# Shaping a nanobody to fit a PIN domain protein

A tryptophan sits in a helix of our target, a PIN domain-containing protein from unclassified Acidobacteriota, at a site that also spans strands and loops. The binder is a 119-residue nanobody. All structures and outcomes here are computational predictions, judged at the binding interface, and nothing is measured.

Target: MADASGGARGGNLCHEIYGLAAISLWEVAKKVRLEKLLLPKDLPGWFADALAPTIEVLPMTAQVVTDAMRLPEFPNRDPADELIVASARVHKLILVTTDAKLKDYHHARVHYFKPALRAKRT

Starting nanobody: EVQLLESGGGLVQPGGSLRLSCAASGRLPFVLSMAWFRQAPGKERELVSEIIIFRGPEYADSVKGRFTISRDNSKNTLYLQMNSLKPEDTAVYYCNARLLEGGSEHDYWGQGTLVTVSS

The two are predicted to dock like this:
Amino acid sequence: MADASGGARGGNLCHEIYGLAAISLWEVAKKVRLEKLLLPKDLPGWFADALAPTIEVLPMTAQVVTDAMRLPEFPNRDPADELIVASARVHKLILVTTDAKLKDYHHARVHYFKPALRAKRT
Amino acid sequence: EVQLLESGGGLVQPGGSLRLSCAASGRLPFVLSMAWFRQAPGKERELVSEIIIFRGPEYADSVKGRFTISRDNSKNTLYLQMNSLKPEDTAVYYCNARLLEGGSEHDYWGQGTLVTVSS
């Protein structure tokens, strides 16, 4: 699973369309195929529920790929993270992520939040 | 403003099933996560299951394989299907939503619904 989603616009309106980097869909599907993630329904049905109707999938354009290859001081080498961060940068969106390695990446606008399951570890 | 309302709790025998629902009122800002927590008498509130935006569901070890969390975005409703219930599942179950609104994170809780598993 991608630890990051497409950015959210910093508006006060509830009906803004939010973006999701296309590679995030592939990451979910890959984790299901590798049995690292169990979904309550099949992939097409789950994607339909997850993307309705306020989420727009951001394509992997040449501009996005170019930016991904030139990310300054990027803290990891995961190609999916590179594409997700580049998608947020190119589209001037806030990157929403649970990946702590990205929380202080100052070459993108990042909103980090910690999953409740990890926060409750005893 | 967001209000969460749980339903579906009740009394059930060990081995039985219940389905909890959490309906969110109004238009939701950007949803970061939705989750079910529970609190048994005399114990701390604990996470049961969580759906994080664009990630699949995650579960506490004690409920894996027995509980299934799901969300219907078209109805702004979170579900918890609870199968193979055990007496230790007895608790008040709370719905939680974490939302991103105007660049700030907001945390909302429902009032809870009681689940009793009686042997």

Numbering runs sequentially along each chain, without an antibody scheme. Every change is in the nanobody, and each mutant is compared with the parent, the best design so far.

1. R27K with G56D ranks worse than the starting design. In the parent, R27 of CDR1 touches target C14 and hydrogen-bonds to H15, while G56 of CDR2 grazes target L37, L39 and W46. Aspartate may be unwelcome among those oily side chains, but the mutant has no reliable pose to check.

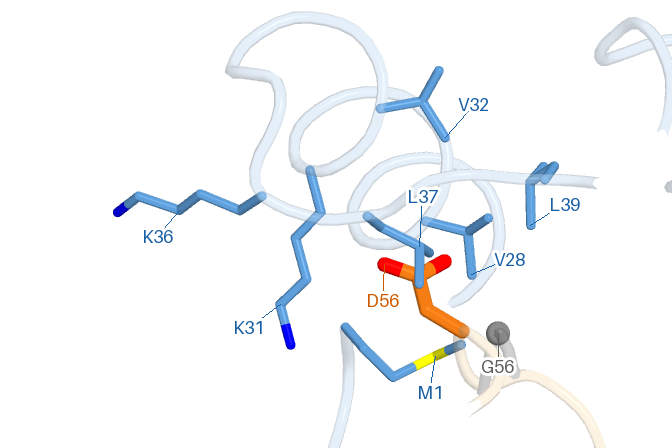
G56D laid onto the parent's pose near target V28, L37 and L39, with the old side chain gray, the new one orange and target residues blue. In every panel, a dashed line is a polar contact in that particular model; a bond that most other predictions lack is treated as absent in the text.

2. E50F with L100P is inferior by the score. E50 in CDR2 lies against target P115 and A116 and hydrogen-bonds to the backbone of A116 and L117, which phenylalanine's ring cannot do. Proline may also distort CDR3, where L100 rests on target H111. The mutant's placement is uncertain.

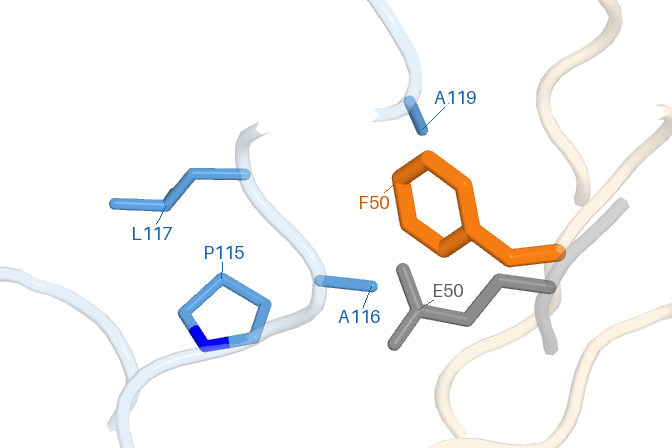
E50F beside target P115, A116 and L117.

3. L32E with E50L is predicted to bind far more weakly. The parent's L32, in CDR1, leans on target H111 and F113. This pair puts a charge against those rings and removes E50's hydrogen-bonding group. Either could hurt, and no dependable pose emerges.

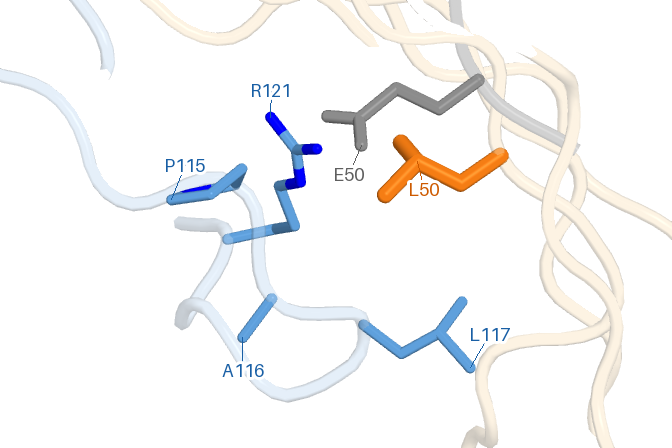
E50L near target P115, A116 and L117.

4. L32F with G103F is predicted to be harmless, ranking about level with the parent, which stays. In a shifted pose, F32 keeps target F113 and trades H111 for V96 and T98. Position 103 in CDR3 goes from grazing target H111 to resting on it and I94. A larger hydrophobe seems tolerable at 32, though the extra contact brings no net gain.

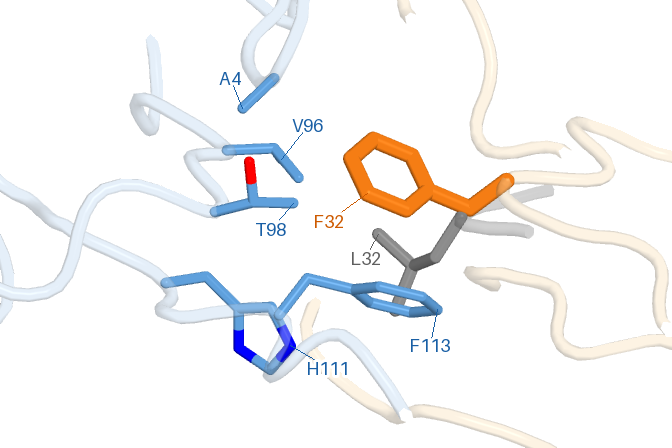
L32F among target V96, T98, H111 and F113.

5. L32E with F54L ranks far worse. The charge returns to the spot facing target H111 and F113, and CDR2 loses the ring that meets target S5, L20 and I55. Again there is no trustworthy pose. L32E is common to both steep drops so far, making it a suspect.

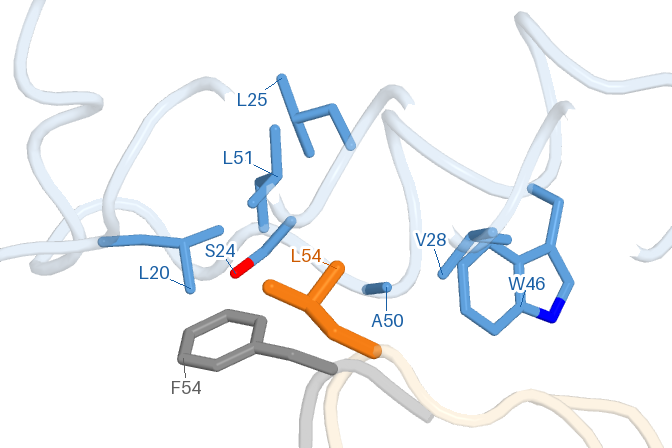
F54L near target L20, W46 and L51.

6. I53L with S104G is superior by the score and becomes the parent. Neither old residue has a steady contact. Now L53 in CDR2 reaches target I55, while G104 in CDR3 remains free. The pose shifts, moving the nanobody's F54 from target L20 and I55 to V96, T97 and T98. Leucine's different branching may fit better, although glycine could help by loosening its loop.

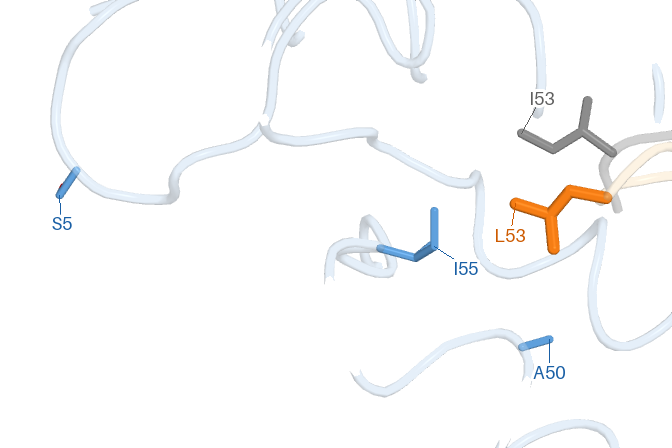
I53L with target S5, A50 and I55.

7. L32E with E50M is predicted to be very harmful, and its pose is unresolved. Methionine cannot replace E50's hydrogen bond to the backbone of target A116, and glutamate again displaces the leucine facing target H111 and F113. L32E has now fared badly with three different partners, which suggests that this patch dislikes a negative charge.

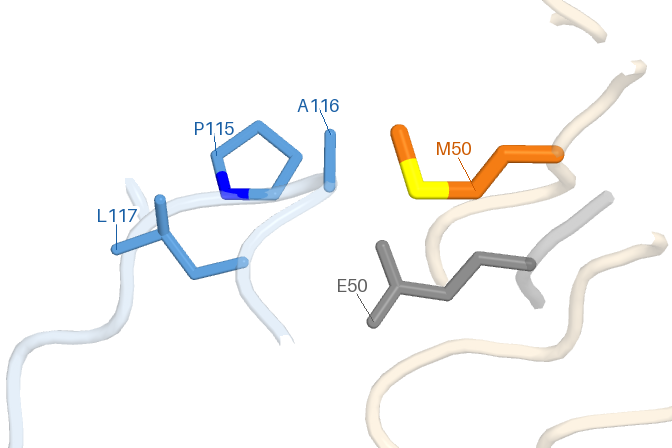
E50M alongside target P115, A116 and L117.

8. E58N with G102Y ranks below the parent. N58 in CDR2 settles on target L117, which glutamate only brushes, and position 102 in CDR3 has no steady contact before or after. The nanobody's F54 leaves target V96, T97 and T98 for L20, A50 and L51. These contacts do not clearly explain the decline.

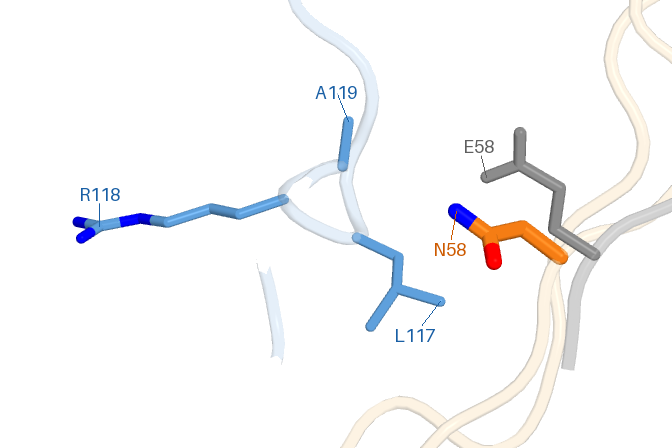
E58N next to target L117 and R118.

9. F30L with G56T is predicted to weaken binding. F30 in CDR1 covers target Y18 and V96, whereas leucine keeps only Y18, adding a backbone hydrogen bond to it. T56 bonds to the backbone of target K36, where glycine grazes L37 and W46. The pose shifts and L53 loses target I55, so the new bonds perhaps fail to repay lost hydrophobic contact.

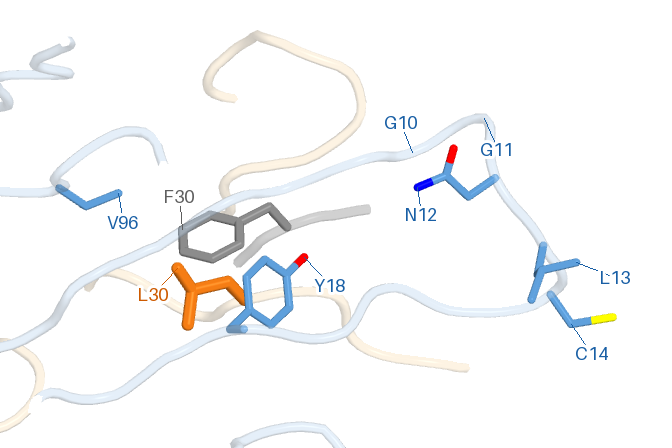
F30L near target Y18 and V96.

10. R55I with G56Y is predicted to bind more tightly, and both CDR2 changes carry forward. R55 lies on target T98 and P115, close to the like charge of R118. In the new pose, the nanobody's I55 meets target V28 and A50 and forms a backbone hydrogen bond to W46. Y56 fills space against target A4 and V28, well beyond glycine's light touch. Relief of repulsion and added hydrophobic contact are both plausible causes.

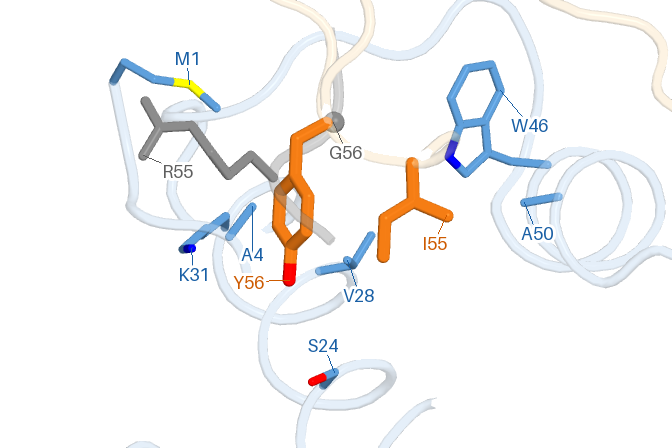
R55I and G56Y near target A4, V28, W46 and A50, with the old binder laid onto the new pose.

11. Y56L with R98G is inferior by the score. Leucine touches target L37 instead of A4 and V28. Glycine removes the hydrogen bond from R98 in CDR3 to the backbone of target K114, and a salt bridge between the nanobody's E58 and target R118 also disappears. Any of these losses could matter.

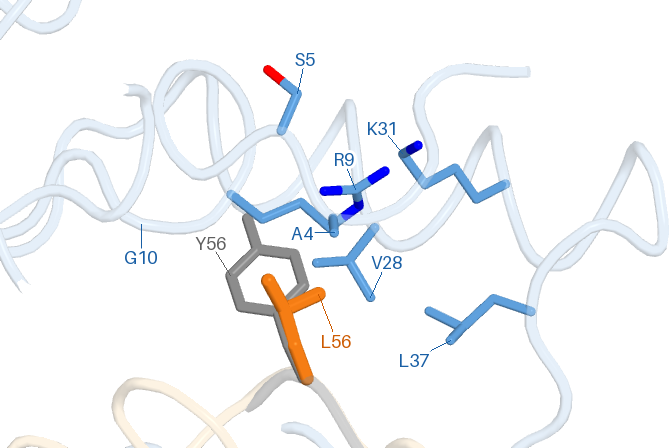
Y56L among target A4, V28 and L37.

12. F54Y with G102Y ranks better and is the next parent. Y54 keeps phenylalanine's contact with target I55 but releases Y18, and Y102 just brushes target E16, where glycine has no steady partner. The gain may be indirect: the nanobody's I55 picks up target L20, and framework N73 swaps a hydrogen bond to the backbone of target A50 for bonds to L51 and A52. Meanwhile, CDR1's P29 and V31 lose backbone bonds to target Y18.

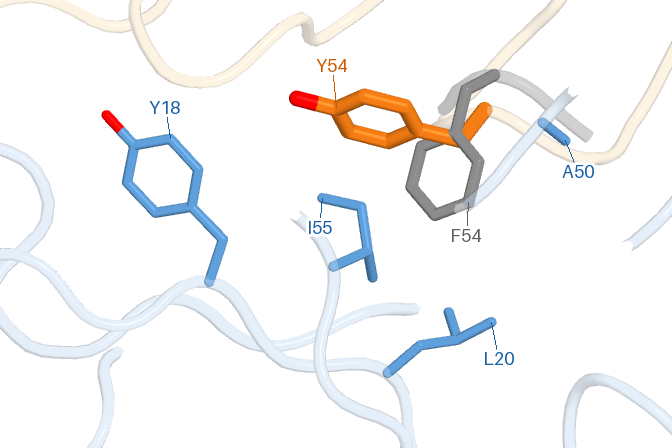
F54Y with target Y18, L20 and I55.

13. P57R with G103K is predicted to bind much more weakly. P57 in CDR2 nestles against target L37, L39 and W46. Arginine keeps W46 and reaches P40 but loses both leucines, while position 103 still has no steady contact. Backbone hydrogen bonds from the nanobody's I55 to target W46, and from N73 to target D49, vanish too. Compact, rigid proline probably suits this greasy patch better than a long, charged chain.

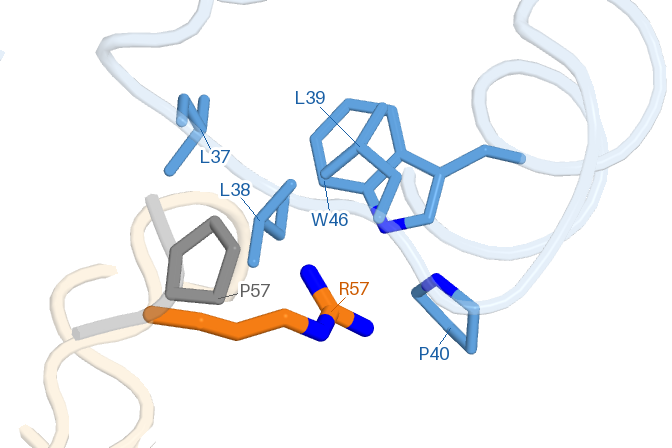
P57R beside target L37, L39, P40 and W46.

14. R27V with G103D is predicted to be helpful, and both changes are kept. Neither position touches the target steadily, before or after. Elsewhere, the nanobody's I55 gains target L25 and F47, and Y56 gains target S24. CDR2 appears better seated, but the contacts do not reveal how these changes bring that about.

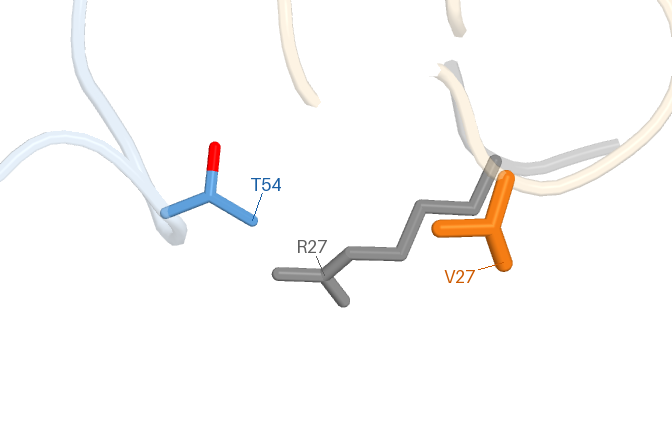
R27V with target T54.

15. L28P with E58Q ranks worse. Proline in CDR1 gives up leucine's slight contact with target Y18, and neighboring F30 loses its backbone bond to that residue. Q58 still rests on target L117 but, being neutral, cannot keep the salt bridge to R118. Both a disturbed loop and the missing charge may contribute.

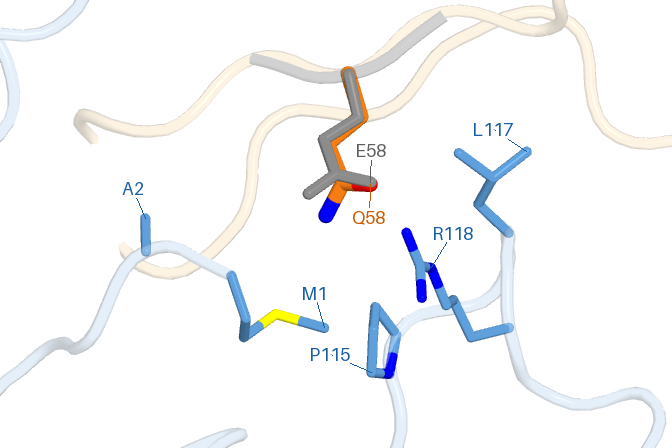
E58Q near target L117 and R118.

16. P29S with I55S is far inferior by the score. S29 in CDR1 makes a backbone hydrogen bond to target Y18, which proline only grazes. At 55, however, isoleucine contacts target L20, S24, L25, V28 and F47 and bonds to W46, while serine merely skims W46 in a shifted pose. Emptying that hydrophobic pocket is the likelier cause.

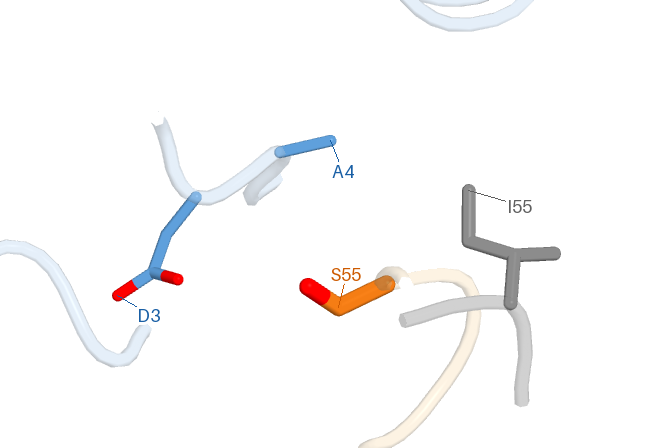
I55S near target D3 and A4, with the old binder laid onto the new pose.

The best design is mutant 14, which ranks far above the start and has a confidently predicted interface. It carries R27V, I53L, F54Y, R55I, G56Y, G102Y, G103D and S104G.

Final nanobody: EVQLLESGGGLVQPGGSLRLSCAASGVLPFVLSMAWFRQAPGKERELVSEIILYIYPEYADSVKGRFTISRDNSKNTLYLQMNSLKPEDTAVYYCNARLLEYDGEHDYWGQGTLVTVSS

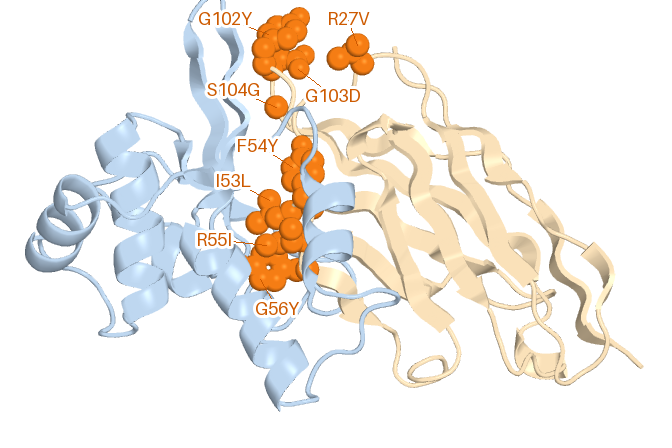
The final complex, with the target pale blue, the nanobody pale orange and side chains that differ from the start as orange spheres.

Because changes come in pairs, individual preferences are inferences. The predictions favor a largely hydrophobic CDR2: leucine at 53 against target V96 and F113, tyrosine at 54 on target I55, isoleucine at 55 among target L20, L25, V28 and F47, and proline at 57 beside target W46. Tyrosine at 56 both covers target V28 and hydrogen-bonds to S24 and E27. In CDR1, they favor an aromatic at 30 for target Y18 and V96, and a hydrophobe at 32 for F113.

Polar anchors complete the modelled interface: the nanobody's E50, R98 and N73 bond to target backbone, E58 pairs with target R118, and E105 bonds to target H111. The predictions argue against stripping E50, E58 or R98 of their polar or charged groups, and most strongly against glutamate at 32, arginine at 57 and a small polar residue at 55.